Engineer: Which surface of the target does this nanobody cover? The target is 5-formyltetrahydrofolate cyclo-ligase from Caldimicrobium sp.: MSVHQEEKTKLRSLFLAKREALSEVLVKDLSCKISQEAFKFILLQGFTKLAFYMAKGKEVSLSKAIGKSFIEGKGVYLPKTWLKERRLTFHRVYSFSDFVPGPFGLLEPNPKNEEADLGSLEVIFIPGLAFDVKGYRLGYGGGFYDRVLRETSALKVGVCYSFQLVECLPVEPHDVPVDLILTEDGTIQCQKP

The starting nanobody, numbered sequentially along its chain, is: QVQLVESGGGLVQAGGSLRLSCAASGRTFSRVGMGWFRQAQGKEREFVATIDWGDGKTYYTNSVKGRFTISRDDATNTVYLQMNSLKPEDTAIYYCAALVFFSEDEYASEDNVLYWGQGTQVTVSS

A model of the two together, with the target as the first chain:
């Protein structure tokens, strides 16, 4: 294990513990604020083909932004997990009632629903345990979003609580940063290398 | 502009019936859940009924099961609450809501409401 991988493992444990310390009330309140900012941003930019994620545990929930996007008639895409390949595909969703059970205790879109061309998505909202001011992400270590980040043409928006935004994270040569970070304090333009 | 407008409230004697309507205007509401919540004087607002998008699955709070029926007409963006066998305990302001829900555990939570209506008073006299 490299020095960067040992440091990343320590940081993952730290940020997981900080997030688990949030009360359910606070998670809901902050998620509401962040969802409102996400949806406002979508409208201001005029985006119509949107990739979200389904929150696991105490992740920021974008469920209200998703619901409002359905009402606005936006193209909403959500991830399907392929465990063996450690990758995600994104599929069109019209309602919350047509999900199927997926891995990690998450509901996922039916894989027969229209799959997004990653080049056609306009914005993708990306979860993480931490983000730095340059847009580098500390994920869970599974590599699921790493391929998406390399392949998409979408605007990449990292989503986290404000305490998960840090000055600097360990970076590997293959890491792809996000373009923006969204917290309860608003949108932050990432510093480009 | 997204608006939910309730109608059909009023005064009714115990044992009577009322039908509440909620007209949704603006965008398409056929892709989200719709529901009714109520608030009696001096109490917190509580879940009454929801109906999901798609297959129209319905959920009710225990005190109204068998007496209230929720339905929707997606062509007119309207949701209904048929209230039969009304009791004085049903006296409340009834609010229409548009909401997100992913599972049965989420159909009853105000935390999942995207938009509220203005409310309509239902009063059931003894």
């Amino acid at each position: 294990m490299s020095v960067h991988q040992e440091e990343k493992t320590k940081l993952r444990s730290l940020f997981l513990a900080k997030r688990e310390a949030l009360s359910e009330v606070l998670v809901k309140d902050l998620s509401c604020k962040i969802s409102q900012e996400a949806f406002k941003f979508i409208l201001l930019q005029g985006f119509t083909k949107l990739a979200f994620y389904m929150a696991k545990g105490k992740e920021v929930s974008l469920s209200k932004a998703i619901g409002k996007s359905f009402i606005e008639g936006k193209g909403v895409y959500l991830p399907k997990t392929w465990l063996k390949e450690r990758r995600l595909t994104f599929h069109r969703v019209y309602s919350f009632s047509d999900f199927v059970p997926g891995p990690f205790g998450l509901l996922e879109p039916n894989p027969k629903n229209e799959e997004a061309d990653l080049g056609s998505l306009e914005v993708i909202f990306i979860p993480g345990l931490a983000f730095d001011v340059k847009g580098y992400r500390l994920g869970y270590g599974g590599g699921f979003y790493d391929r998406v980040l390399r392949e998409t043409s979408a605007l990449k928006v990292g989503v986290c609580y404000s305490f998960q935004l840090v000055e600097c994270l360990p970076v590997e040569p293959h890491d792809v940063p996000v373009d923006l970070i969204l917290t309860e304090d608003g949108t932050i333009q990432c510093q480009k290398p | 502009q997204v608006q939910l407008v309730e109608s059909g409230g009023g005064l009714v004697q115990a044992g009577g019936s009322l039908r509440l309507s909620c007209a949704a205007s603006g965008r398409t509401f056929s892709r989200v859940g719709m529901g009714w919540f109520r608030q009696a004087q001096g109490k917190e607002r509580e879940f009454v009924a929801t109906i999901d998008w798609g297959d129209g699955k319905t959920y009710y709070t225990n005190s109204v099961k068998g007496r209230f029926t929720i339905s929707r007409d997606d062509a007119t963006n309207t949701v209904y609450l048929q209230m039969n066998s009304l009791k004085p305990e049903d006296t409340a302001i009834y609010y229409c809501a548009a909401l997100v829900f992913f599972s049965e555990d989420e159909y009853a939570s105000e935390d999942n409401v995207l938009y509220w209506g203005q409310g309509t008073q239902v009063t059931v006299s003894s």

Analyst: Mainly a helix running through target Ser63 to Glu72, and a loop around target Phe96. These structures and outcomes are all predictions, with no binding measurements behind them.

Engineer: In which direction do tryptophan in place of Phe101 and tyrosine in place of Asp111, both in the binder's CDR3, push binding?

Analyst: Upward, by prediction, making this mutant the running best. Tyr111 gives up a salt bridge to target Lys28 but still rests against it, adding packing and a hydrogen bond with target Asp29. Phe101 only grazes target Phe96, and Trp101 has no stable contact. That points toward the tyrosine, though neither substitution is isolated.

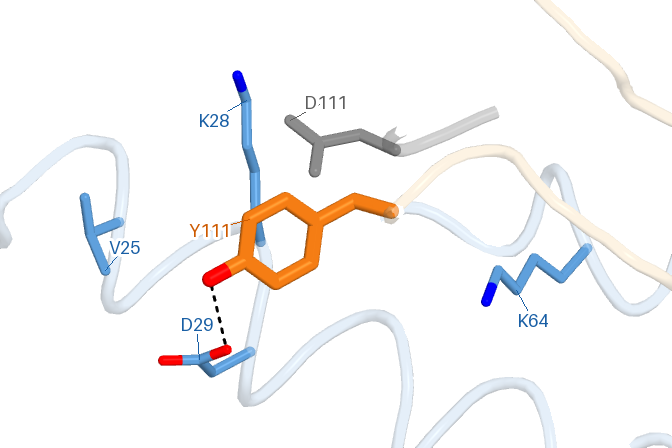
Tyrosine (orange) in place of binder Asp111 (gray), with target Val25, Lys28, Asp29 and Lys64 in blue. Each close-up shows one of several predicted models, with close polar atoms joined by dashes; the discussion ignores those that don't recur across predictions.

Engineer: Suppose someone put alanine in place of Trp53 in CDR2 and aspartate in place of Ser109 in CDR3. Would that be an upgrade?

Analyst: Yes, a predicted upgrade, and both carry forward. Asp109 forms a salt bridge with target Lys28, which serine only brushes. Ala53 loses most of tryptophan's contact with target Ser95 and Ser97, and binder Arg31 now lies near the like-charged target Arg92. The new salt bridge, the reduced bulk or both may help.

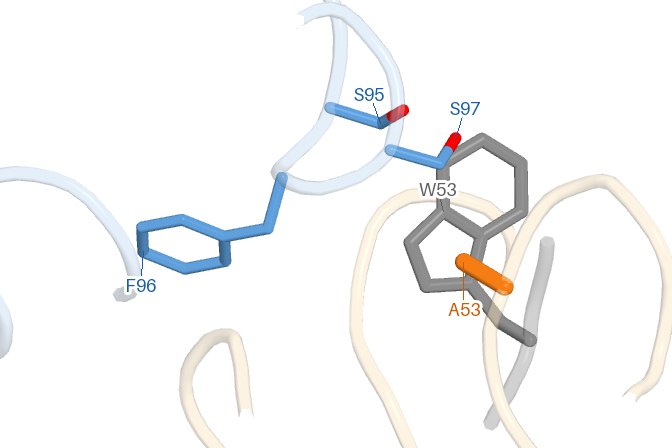
Alanine in place of binder Trp53, beside target Ser95, Phe96 and Ser97.

Engineer: Should aspartate in place of Glu106, in CDR3, be considered a gain-of-binding substitution?

Analyst: No, predicted binding is neutral, and the running best stays. Neither acid holds a contact with the target. Binder Arg31 and Val32 pick up contacts with target Phe96, without evident benefit.

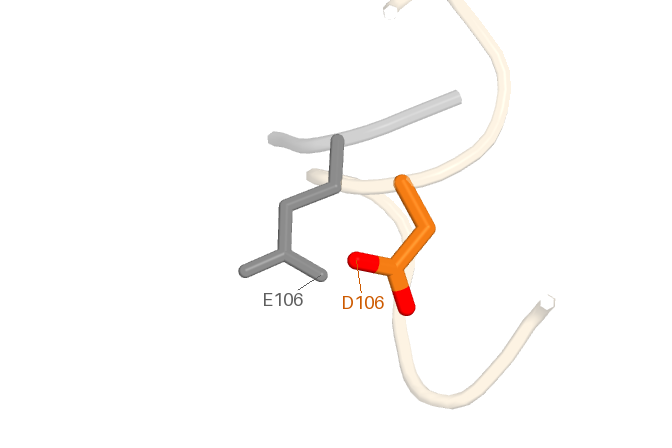
Aspartate in place of binder Glu106, with no target residue close enough to draw.

Engineer: Is threonine in place of Arg27, in CDR1, expected to keep, gain or lose binding?

Analyst: Likely to lose it. Arginine lies against target Ile71 and Glu72 and forms a salt bridge with the glutamate. Threonine still touches Ile71 and hydrogen-bonds to its backbone, which apparently cannot replace the charge pair.

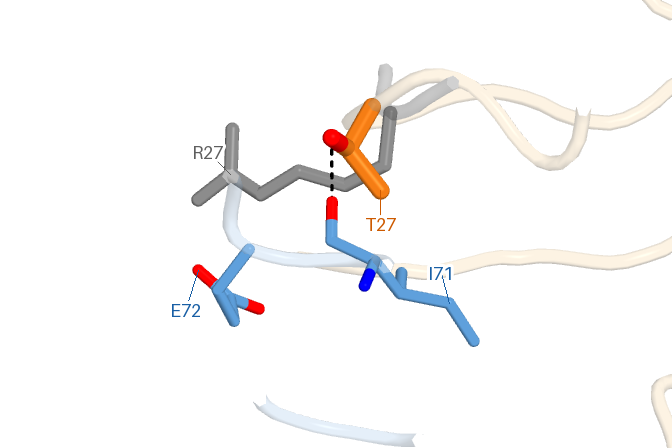
Threonine in place of binder Arg27, beside target Ile71 and Glu72.

Engineer: Which way do glycine in place of Leu99 and isoleucine in place of Phe102, both in CDR3, push binding?

Analyst: Downward, in the prediction. Neither position steadily touches the target in the running best or this mutant. Binder Val100, however, comes off target Ser63 and Phe96, while binder Trp101 settles against target Ser63 and Lys64. Glycine's flexibility may let the loop rearrange.

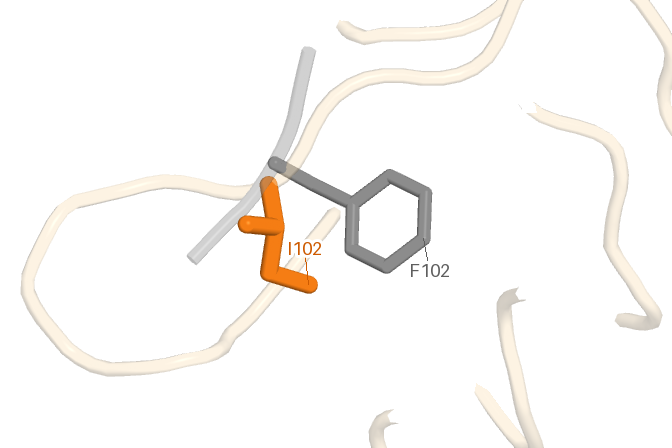
Isoleucine in place of binder Phe102, with no target residue within drawing range.

Engineer: Would methionine in place of Arg27 be an upgrade?

Analyst: No, a large predicted downgrade. Methionine keeps contact with target Ile71 but has no charge for Glu72. Binder Phe29 also leaves Ile71, and binder Tyr111 loses a backbone hydrogen bond to target Lys64. As with threonine, the missing salt bridge is a plausible cause.

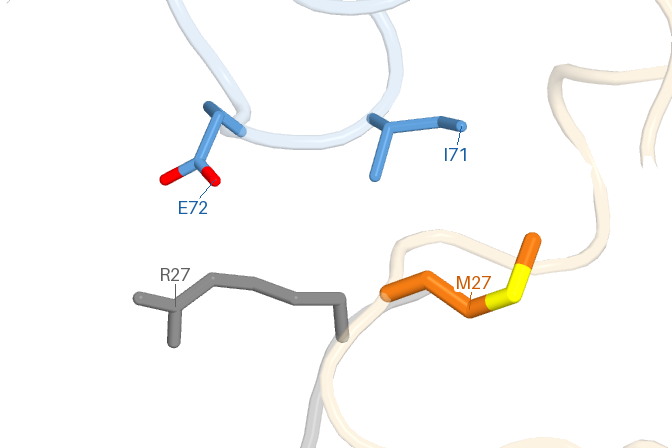
Methionine in place of binder Arg27, beside target Ile71 and Glu72.

Engineer: Do isoleucine in place of Phe102 and serine in place of Ala108 make a gain-of-binding mutant?

Analyst: No, computed binding is about the same, so neither is kept. These CDR3 positions make no lasting target contact before or after. Isoleucine seems tolerated here, which casts suspicion on Gly99 in the earlier pairing.

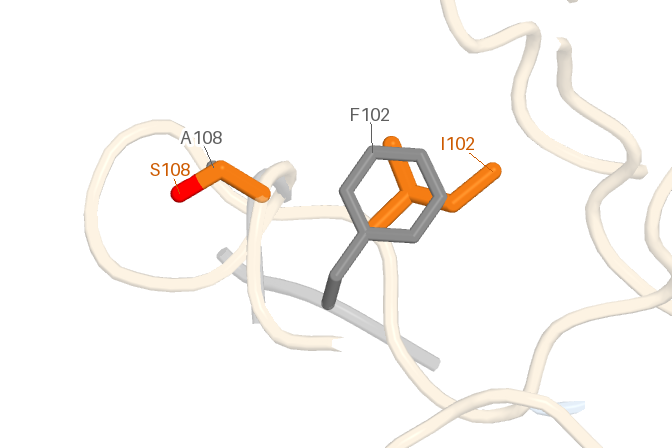
Isoleucine in place of binder Phe102 and serine in place of Ala108, with no target residue near enough to show.

Engineer: With tyrosine in place of Arg31 in CDR1 and serine in place of Tyr115 in CDR3, is binding kept, gained or lost?

Analyst: Likely lost, by a wide margin. Arg31 rests on target Tyr94 and Ser95, and Tyr115 on target Lys68 and Ile71. The mutant cannot be placed reliably, so its contacts are unknown. Serine is probably too small to replace the ring, but either substitution could be responsible.

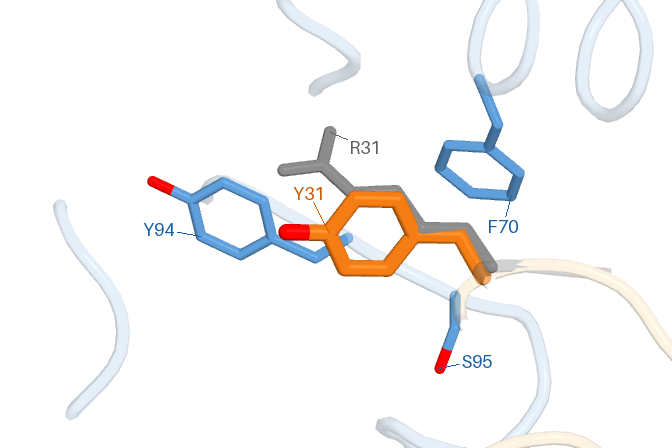
Tyrosine in place of binder Arg31, with target Phe70, Tyr94 and Ser95.

Engineer: Where does proline in place of Ser103, in CDR3, push binding?

Analyst: Sharply upward, by prediction, and this becomes the running best. Serine has no stable contact, whereas proline sits against target Ser97. Binder Asp52 now hydrogen-bonds to that serine, binder Val32 reaches target Phe70, and binder Tyr111 reaches target Cys32, though its backbone bond to Lys64 goes. Proline restricts the backbone and may hold the loop in a better-fitting shape.

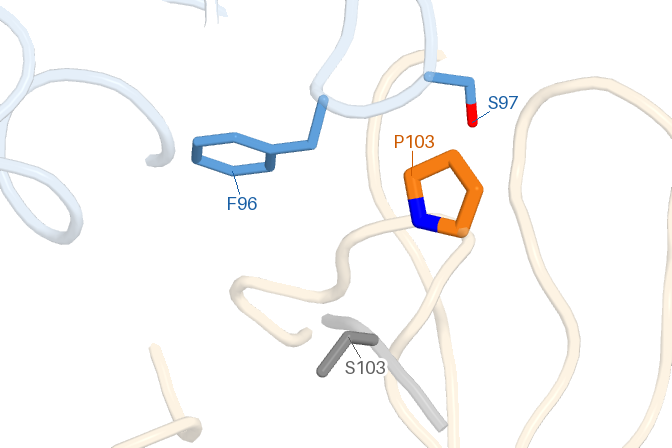
Proline in place of binder Ser103, near target Phe96 and Ser97, with the old binder laid onto the new pose.

Engineer: Suppose someone restored phenylalanine in place of Trp101 and aspartate in place of Tyr111. An upgrade?

Analyst: No, a predicted downgrade. Either ring at 101 merely skims target Phe96. Asp111 regains the salt bridge with target Lys28 but loses tyrosine's contacts with target Asp29 and Cys32. A broad, hydrogen-bonding ring seems to suit this patch better, though both positions again change together.

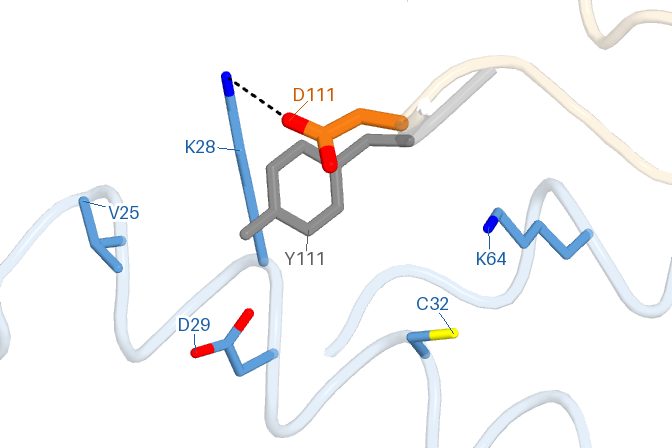
Aspartate in place of binder Tyr111, near target Lys28, Asp29 and Cys32.

Engineer: Should valine in place of Pro103 count as a gain of binding?

Analyst: No, predicted binding falls steeply. Valine loses proline's contact with target Ser97, binder Asp52 loses its hydrogen bond there, and binder Phe102 lifts off target Phe96 and Phe99. Since serine and valine both fall short, proline's backbone constraint probably matters more than its nonpolar character.

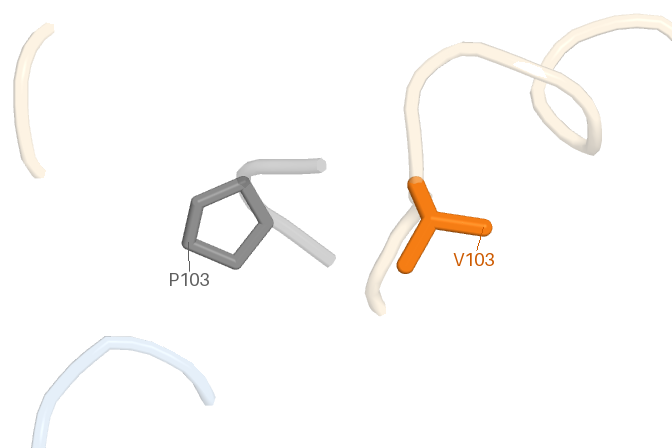
Valine in place of binder Pro103, with the old binder laid onto the new pose and no target residue in range.

Engineer: What is expected of leucine in place of Phe102 with aspartate in place of Tyr111: keep, gain or lose?

Analyst: Likely a heavy loss of binding. In the running best, Phe102 now nestles among target Met54, Phe96, Phe99 and Leu107, and the smaller leucine misses Met54. Asp111 again trades target Asp29 and Cys32 for the Lys28 salt bridge, and binder Pro103 leaves target Ser97. Both substitutions may contribute.

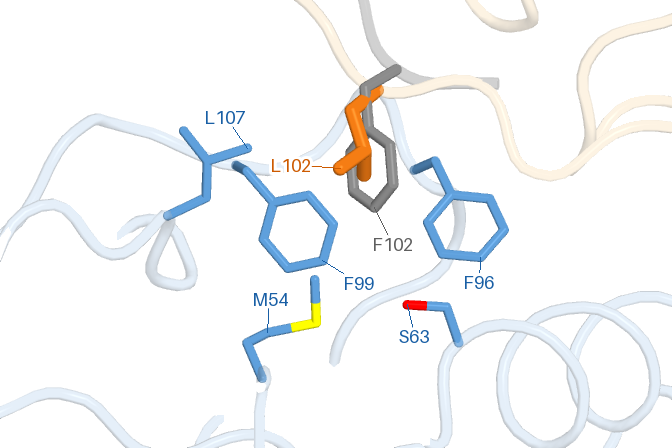
Leucine in place of binder Phe102, among target Met54, Phe96, Phe99 and Leu107.

Engineer: In which direction do asparagine in place of Arg27 and, in CDR3, tyrosine in place of Leu114 push binding?

Analyst: Far downward, in the prediction, with no trustworthy placement for the mutant. Asparagine cannot reproduce arginine's salt bridge to target Glu72. Leu114 fits against target Lys64 and Gly67, where tyrosine might crowd the helix, but the two effects cannot be separated.

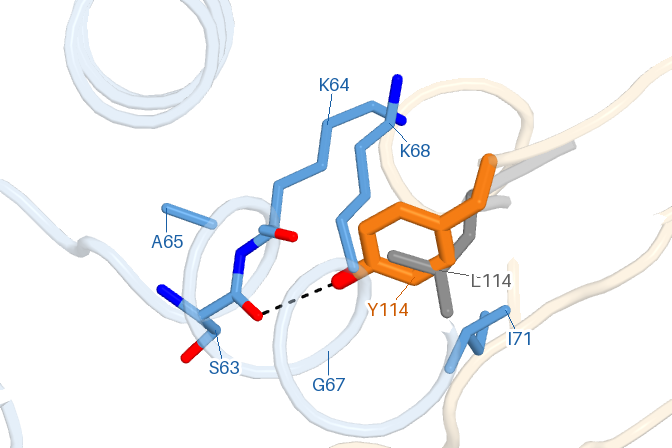
Tyrosine in place of binder Leu114, with target Lys64, Gly67, Lys68 and their neighbors.

Engineer: Would glutamine in place of Asp109 be an upgrade?

Analyst: No, a large computed downgrade. Asp109 only brushes target Lys28 in the running best and glutamine holds no contact, so local contacts hardly explain the size. Binder Phe102 loses target Met54 and Phe96, and binder Asp52 loses target Ser97, suggesting a wider shift.

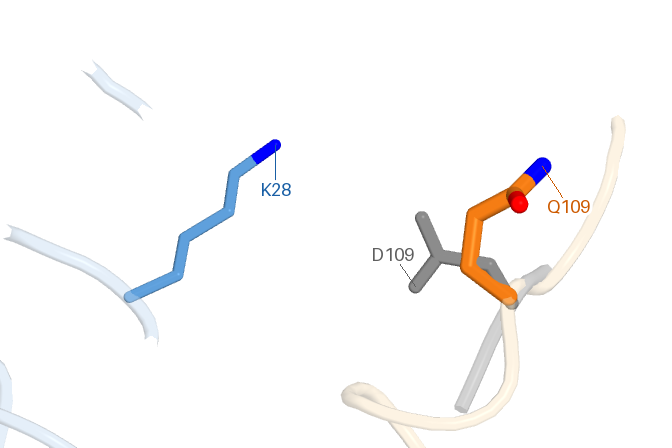
Glutamine in place of binder Asp109, near target Lys28.

Engineer: Is leucine in place of Phe102 with aspartate in place of Glu110, both in CDR3, a gain-of-binding mutant?

Analyst: No, it is predicted to bind far worse. Leu102 has no steady hold on the hydrophobic patch that phenylalanine occupies, and binder Asp52 and Pro103 both let go of target Ser97. Either acid at 110 just grazes target Lys64. Leucine is the likelier cause, although it never appears alone.

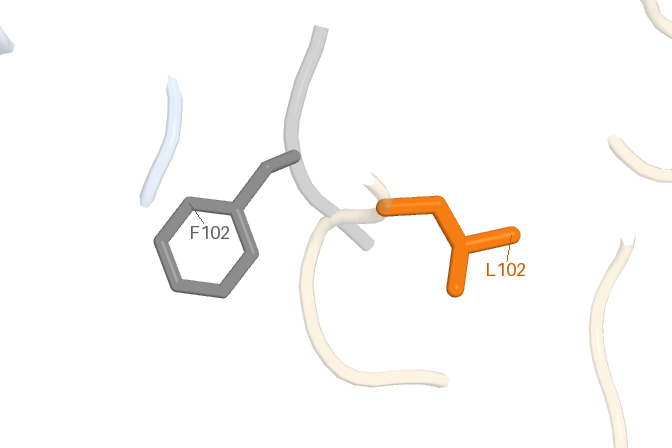
Leucine in place of binder Phe102, with the old binder laid onto the new pose and no target residue close enough to draw.

Engineer: Which design is best overall?

Analyst: The one carrying Ala53, Trp101, Pro103, Asp109 and Tyr111. It is predicted to bind far better than the start, with a confidently modelled interface: QVQLVESGGGLVQAGGSLRLSCAASGRTFSRVGMGWFRQAQGKEREFVATIDAGDGKTYYTNSVKGRFTISRDDATNTVYLQMNSLKPEDTAIYYCAALVWFPEDEYADEYNVLYWGQGTQVTVSS

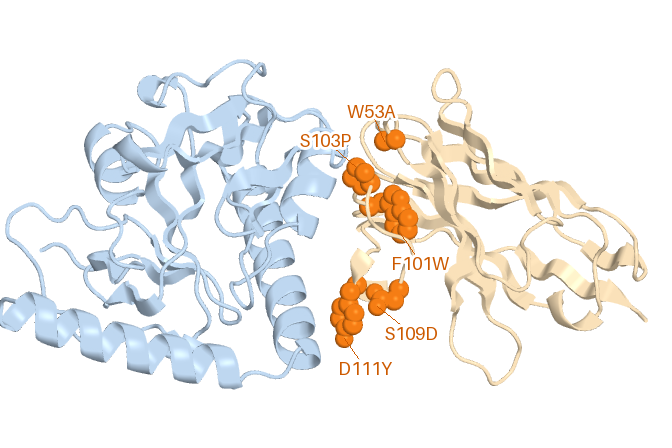
The final complex, with the target pale blue, the binder pale orange and the substituted side chains as orange spheres.

Engineer: What does this target want from a binder?

Analyst: Along the main target helix, the predictions favor a positive charge, binder Arg27, opposite Glu72, with nonpolar or aromatic packing from binder Phe29, Val32, Val100, Leu114 and Tyr115. They favor phenylalanine at binder 102 for the hydrophobic patch around target Phe96, with binder Pro103 and Asp52 engaging target Ser97. Near target Lys28 and Asp29, they favor aspartate at binder 109 and probably tyrosine at 111. The separate value of Ala53 and Trp101 is unresolved.

They disfavor removing the charge at binder 27 or 109 and replacing the proline. Less certainly, since these come only in pairs, they disfavor glycine at 99, leucine at 102, tyrosine at 31 or 114, and serine at 115.